Researcher: The target is a UspA domain-containing protein from rice (Oryza sativa subsp. japonica).

Target sequence: MAGEGGAEEEKVYVAVGGEPERCLPTLRWALSYTPAGSTLVLLYVHRPDAMIPIFTGARVPVCVLKDEVINVHRQKERSIVQERLRIFTAECESKQVHTEVIIAENDSIGLGIVKLIEEHKIGTLIMGAGYYGQTS

Starting minibinder: SLKFRPKPLGGGGIILIISSKGSPEELLKGIKKFAEIAKKVKNAEDMTEEELEEFLEENLEALEEEEE

A model of the two together, with the target as the first chain:
């Protein structure tokens, strides 16, 4: 128990919950920042879309849609998240850095990040400007 | 004490390193402040990395000083 506590203090956490073009520079910086022997933990906070496009192209609030329509869109969202995570983990493997992944959902990215900091007792977190700025 | 350490990325981005010693409310305020600063940086695309680093340090050092 005591030895494991010390190992957890050496983990580095990086938030990568966005498009690869915007998140890979942040991830690469985090990889270069991570000391040898430390683990880099990828945090992905997914914000479910509040406005969903319908077949006409119009975007409507989730609260006016039937569950079936919402669930189809959520499946598309999850597929995108998994594709992005594959890209990010491949980058980490190419640098031979031990990685872990934590996925969370929250309607507010900032609150999602804070909640993860508390839940996982995160000491150091790296995040890029583009990640948070997408969610006012 | 709450610590935020901004760093420029190559290619015109910025990152924030967050120390977890703050309360949840302080952490959220810092993250929101970072988002505001990031908007200003995005609108000033012609800054050099040196100018960006100085701008970020000035704006976030003031936040750290308020945490006394």
């Amino acid at each position: 128990m005591a030895g494991e506590g010390g190992a957890e203090e050496e983990k580095v956490y990086v938030a990568v919950g966005g498009e690869p073009e915007r998140c890979l520079p942040t991830l690469r910086w985090a990889l270069s920042y991570t000391p040898a022997g430390s683990t880099l933990v990828l945090l992905y906070v997914h914000r479910p879309d509040a406005m969903i496009p319908i077949f006409t192209g119009a975007r409507v609030p989730v609260c006016v849609l039937k569950d079936e329509v919402i669930n189809v869109h959520r499946q598309k969202e999850r597929s995108i998240v998994q594709e992005r995570l594959r890209i990010f983990t491949a980058e980490c493997e190419s640098k031979q850095v031990h990685t872990e992944v934590i996925i969370a959902e929250n309607d507010s990215i900032g609150l999602g990040i804070v909640k993860l900091i508390e839940e996982h007792k995160i000491g150091t977190l790296i995040m890029g400007a583009g990640y948070y700025g997408q969610t006012s | 004490s709450l610590k935020f350490r901004p760093k420029p990325l190559g290619g015109g981005g910025i990152i924030l390193i967050i120390s977890s010693k703050g309360s949840p409310e302080e952490l959220l305020k810092g993250i929101k402040k970072f988002a505001e600063i990031a908007k200003k940086v995005k609108n000033a695309e012609d800054m050099t990395e040196e100018e960006l680093e100085e701008f970020l340090e000035e704006n976030l050092e003031a936040l750290e000083e308020e945490e006394e």

Modeller: Every structure and binding outcome discussed here is a computational prediction, not a measurement.

Researcher: Taking the starting binder as the template, our running best, is L16Q an upgrade?

Modeller: No, it's a predicted downgrade. Binder Leu16 pairs its backbone with target Met127, but the variant has no reliable pose. Glutamine keeps the same backbone groups, so the polar side chain is the likely problem.

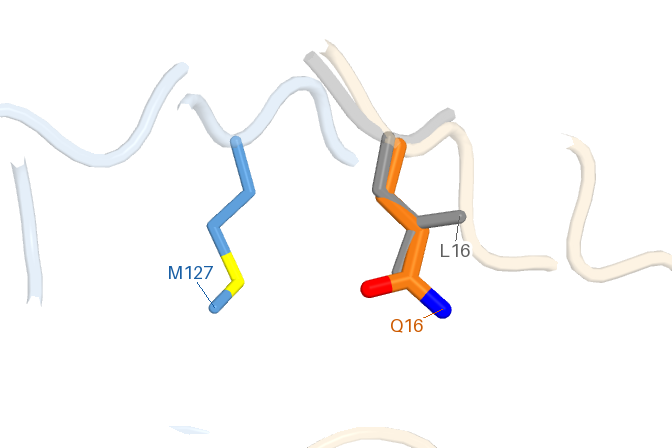
L16Q beside target Met127, with the old side chain gray, the new one orange and target residues blue. The close-ups each come from a single predicted structure, whose polar contacts are dashed; only those that persist from model to model count as bonds in the text.

Researcher: Is binding better after L27E+L28I+F34M, or not?

Modeller: It's predicted to be worse. In the template's helix, Leu27 meets target Ile117, Leu28 meets target Gly110 and Leu111, and Phe34 meets target Gly128 and Ala129. The variant's placement is uncertain, and no single mutation can be blamed.

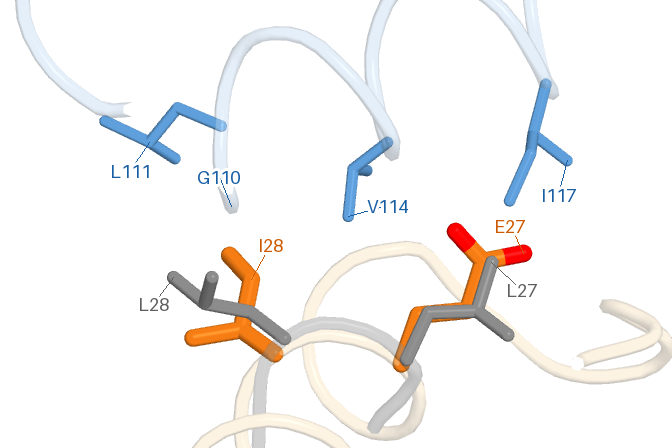
L27E and L28I laid onto the template's pose, near target Gly110, Leu111, Val114 and Ile117.

Researcher: Does binding go down after A38L?

Modeller: Yes, predicted binding drops. The binder's small helix residue Ala38 rests against target Ala129. With leucine there is no dependable pose, perhaps because that spot lacks room.

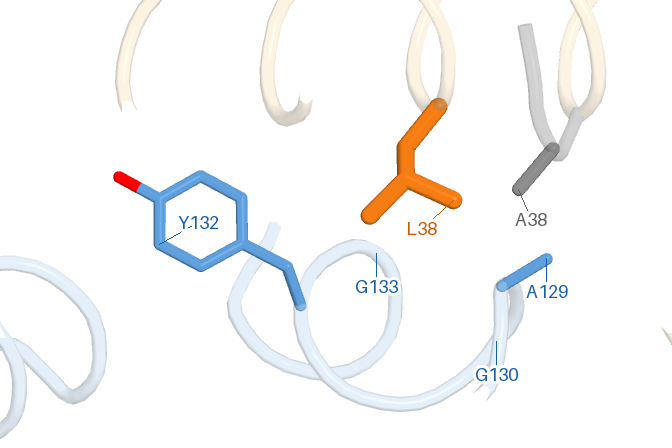
A38L near target Ala129 and Tyr132.

Researcher: Which binds more tightly, K7R+I18L+L27Q or the template?

Modeller: The template is predicted to. Its Lys7 lies against target Trp29, its Ile18 pairs with target Leu125 and touches Met127, and its Leu27 covers target Ile117. The variant cannot be placed confidently. Making position 27 polar may cost hydrophobic packing, though it isn't tested alone.

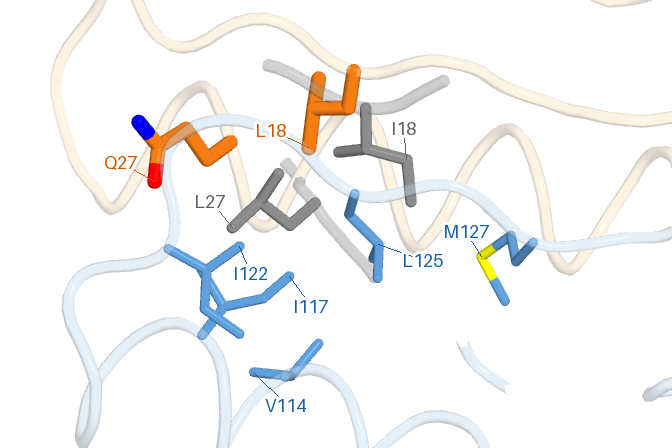
I18L and L27Q near target Ile117, Leu125 and Met127.

Researcher: Would L27E+I31R+F34K hurt the binder's grip?

Modeller: Yes, it's expected to weaken it, and no clear pose emerges. Three hydrophobic helix residues become charged, including binder Ile31, which sits against target Ile113, Met127 and Tyr132. Burying charges against such a nonpolar surface is probably costly.

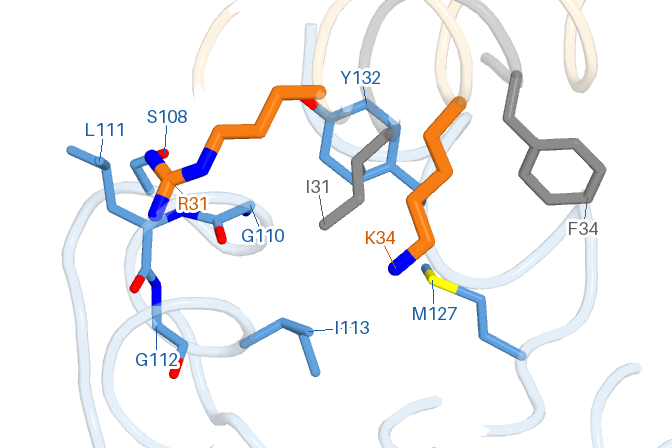
I31R and F34K laid onto the template's pose, near target Ile113, Met127 and Tyr132.

Researcher: Is F34L an upgrade?

Modeller: No, a predicted downgrade, without a trustworthy pose. Binder Phe34 lies over target Gly128 and Ala129. A flat ring may cover these small loop residues better than branched leucine can.

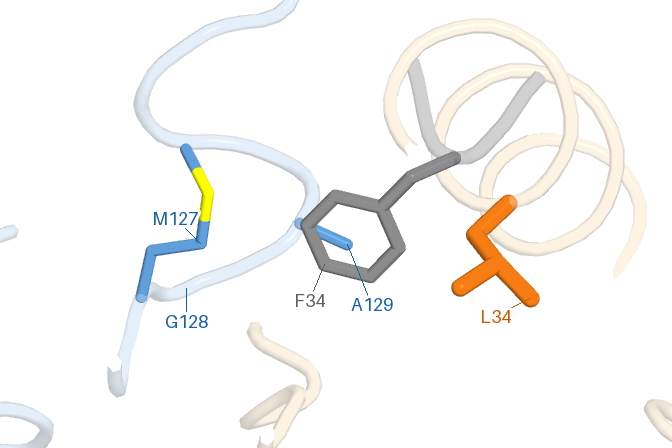
F34L near target Met127, Gly128 and Ala129.

Researcher: Is binding better after I15K?

Modeller: No, it's computed to be worse. Ile15, on the binder's second strand, nestles against target Thr26 and Trp29. Lysine leaves the pose unresolved, plausibly because it brings charge into that packing and is less suited to a strand.

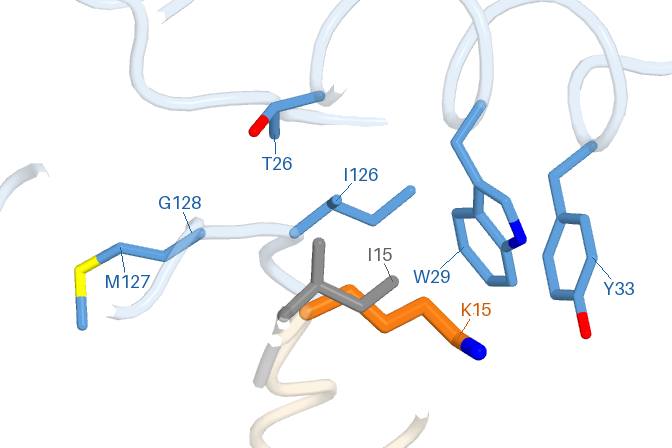
I15K near target Thr26, Trp29 and Ile126.

Researcher: Does binding fall with I31M?

Modeller: No, predicted binding rises instead. Binder Met31 keeps isoleucine's contacts with target Ile113 and Met127, and trades Tyr132 for Gly110. Binder Pro24 also gains target Val114. Flexible, unbranched methionine may settle more easily into this hydrophobic patch. This variant becomes the template.

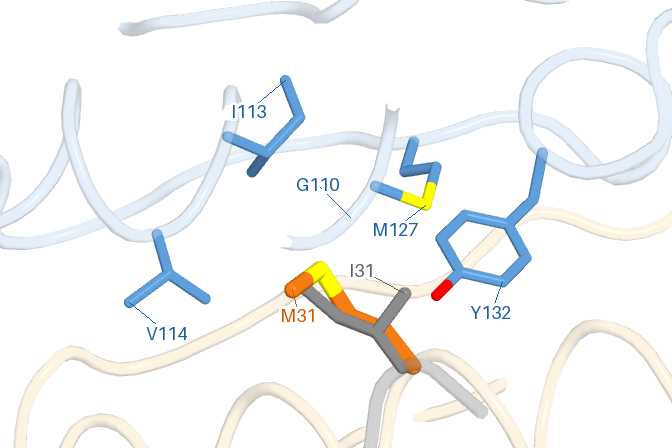
I31M among target Gly110, Ile113, Met127 and Tyr132.

Researcher: Compare K42Y with the template: which binds more tightly?

Modeller: The template, by prediction. Binder Lys42, in the helix, sits near target Arg22, and tyrosine removes that pairing of like charges. But it finds no lasting contact, and binder Phe34 loses target Met127, which may outweigh the relief.

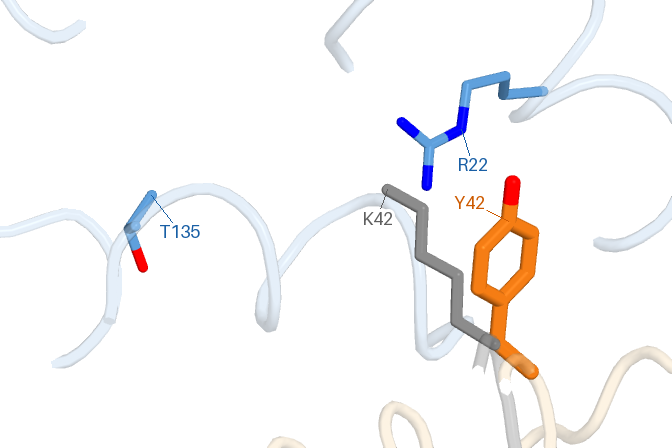
K42Y near target Arg22 and Thr135.

Researcher: Would L27F hurt the grip?

Modeller: Yes, predicted binding is far weaker, with no reliable pose. Binder Leu27 fits against target Ile117. Phenylalanine is hydrophobic too, so its larger, rigid ring is the likely obstacle.

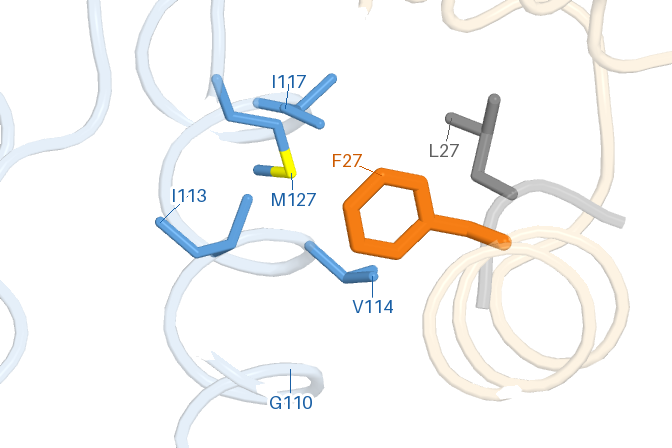
L27F near target Ile113, Val114 and Ile117.

Researcher: Is I18L+F34M+K42F an upgrade?

Modeller: No, it's a large predicted downgrade. The template's Ile18 pairs with target Leu125, its Phe34 covers target Met127 through Ala129, and its Lys42 is near target Arg22. The variant has no convincing placement. Losing the ring at 34 may contribute, as F34L suggests, but the effects can't be separated.

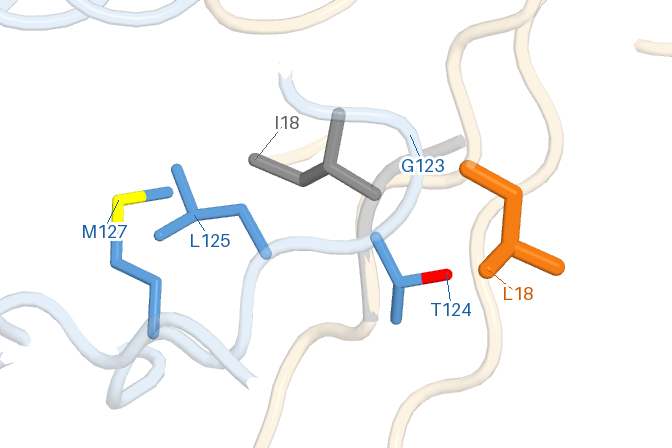
I18L near target Leu125 and Met127.

Researcher: Is binding better after S19R, or not?

Modeller: Better, the predictions say. Ser19, on the binder's second strand, only grazes target Gly123. Arginine reaches out to hydrogen-bond with target Tyr33 and Thr124, which probably explains the gain. The template now carries I31M+S19R.

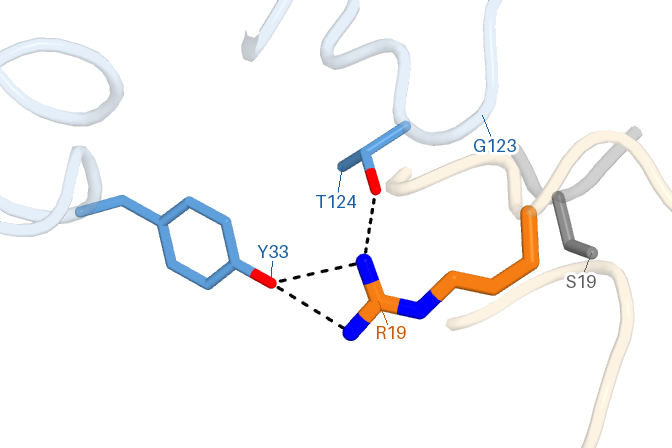
S19R near target Tyr33, Gly123 and Thr124.

Researcher: Does binding go down with I15V?

Modeller: Yes, in the prediction it does. Binder Ile15 now touches target Trp29, and valine keeps that while adding Thr26. Binder Lys7 and Ile17 also gain target Trp29 and Tyr33, respectively. These added contacts don't explain the decline.

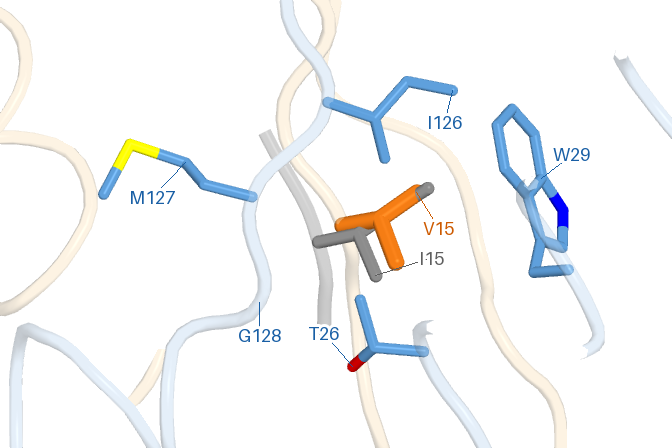
I15V near target Thr26, Trp29 and Ile126.

Researcher: Which holds the target more tightly, A35M or the template?

Modeller: The template is expected to. Its helix residue Ala35 just brushes target Tyr132, whereas methionine presses against target Ala129 and Tyr132. The extra contact brings no benefit, perhaps because the bulk crowds that loop.

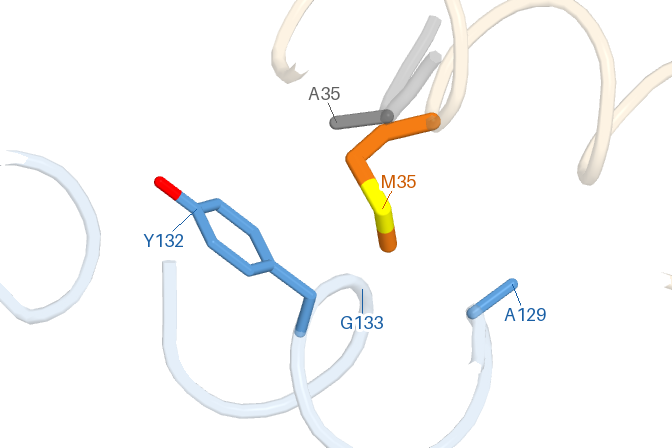
A35M near target Ala129, Tyr132 and Gly133.

Researcher: Would L9A+I15V+S20G hurt the grip?

Modeller: No, it's predicted to improve it, and all three join the template. On the binder's first strand, Ala9 keeps target Trp29 but gives up Pro25. Binder Val15 touches target Thr26 and Ile126 as well as Trp29. In the binder's loop, Gly20 loses serine's hydrogen bond to target Ile122 but keeps the backbone bond to Gly123. Binder Lys7 and Ile17 again gain target Trp29 and Tyr33.

Since I15V alone fares worse, the gain needs at least one of the other mutations. Smaller side chains may let the strands seat better.

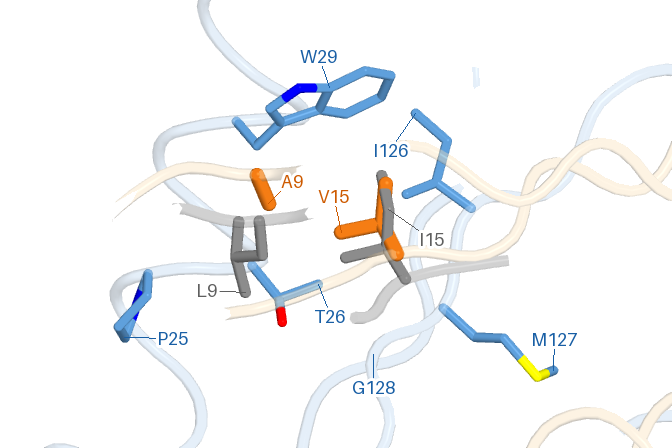
L9A and I15V near target Pro25, Thr26, Trp29 and Ile126.

Researcher: Is L16T+L27N+L28Y an upgrade?

Modeller: No, it's a steep predicted downgrade. Binder position 16 loses its backbone bond and packing with target Met127, merely skimming Leu125. Binder Asn27 hardly reaches target Val114, where leucine engages both Val114 and Ile117. Binder Tyr28 keeps target Val114 and swaps Gly110 for Leu111. Elsewhere, binder Met31 gains target Val114, while binder Arg19 stops packing against target Thr124. Weakening both strand and helix contacts probably does the damage.

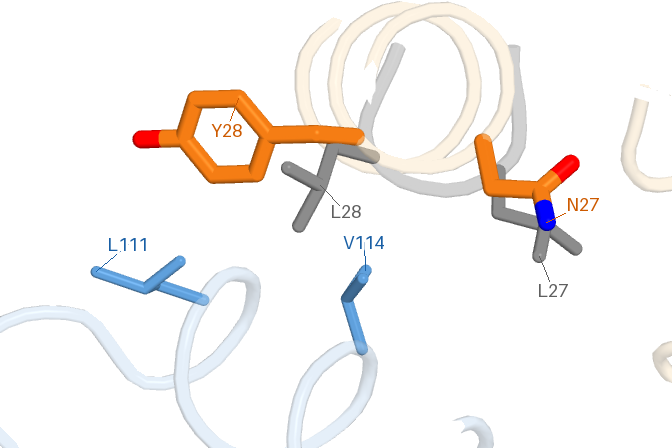
L27N and L28Y near target Leu111 and Val114, with the old binder laid onto the new pose.

Researcher: Is binding better after V15I+R19F+A35M?

Modeller: No, it's modelled as worse. Binder Ile15 touches the same residues as valine, and binder Met35 goes from grazing target Gly133 to contacting Met127 and Tyr132. Binder Phe19 cannot keep arginine's hydrogen bond to target Tyr33 and only brushes Gly123 and Thr124. Binder Ile14 gains a backbone bond to target Ala129, but binder Ile17 loses target Tyr33. The lost arginine and added methionine are both suspects, given the single mutations.

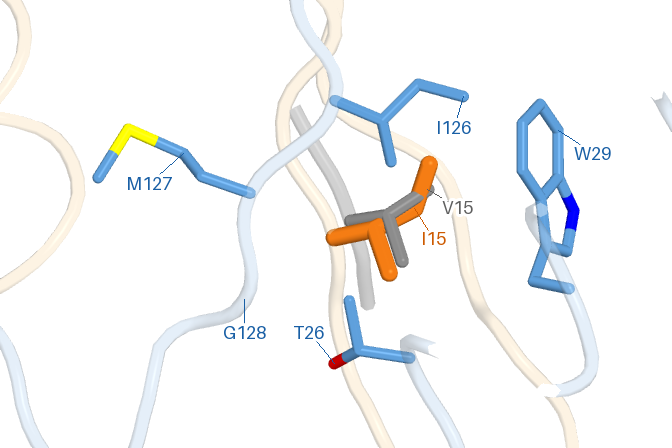
V15I near target Thr26, Trp29 and Ile126.

Researcher: Which design is best overall?

Modeller: The template carrying L9A+I15V+S19R+S20G+I31M. It is predicted to bind far better than the start, with a confidently modelled interface.

Final sequence: SLKFRPKPAGGGGIVLIIRGKGSPEELLKGMKKFAEIAKKVKNAEDMTEEELEEFLEENLEALEEEEE

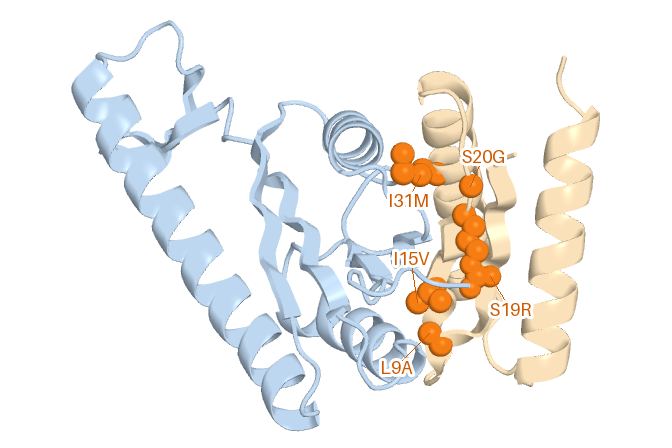
The final complex, with the target pale blue, the binder pale orange and side chains that differ from the start as orange spheres.

Researcher: What does this target want from a binder?

Modeller: The predictions favor a paired strand with a hydrophobic helix alongside. Binder Leu16, Ile18 and Gly20 form backbone bonds with target Met127, Leu125 and Gly123. Binder Lys7, Ala9, Val15 and Ile17 gather around target Trp29, with valine favored only alongside L9A+S20G. Position 19 benefits from arginine's reach to target Tyr33.

On the binder's helix, they favor leucines at 27 and 28 against target Val114, flexible methionine at 31 against target Met127, and phenylalanine at 34 over target Gly128 and Ala129. Positions 35 and 38 do better as alanine than with the larger residues tried.

In the binder, the predictions argue against charge at 15, polar side chains at 16, a ring at 27, tyrosine at 42 and charges along the helix's contact face. Even among hydrophobic residues, shape appears to matter more than added contact.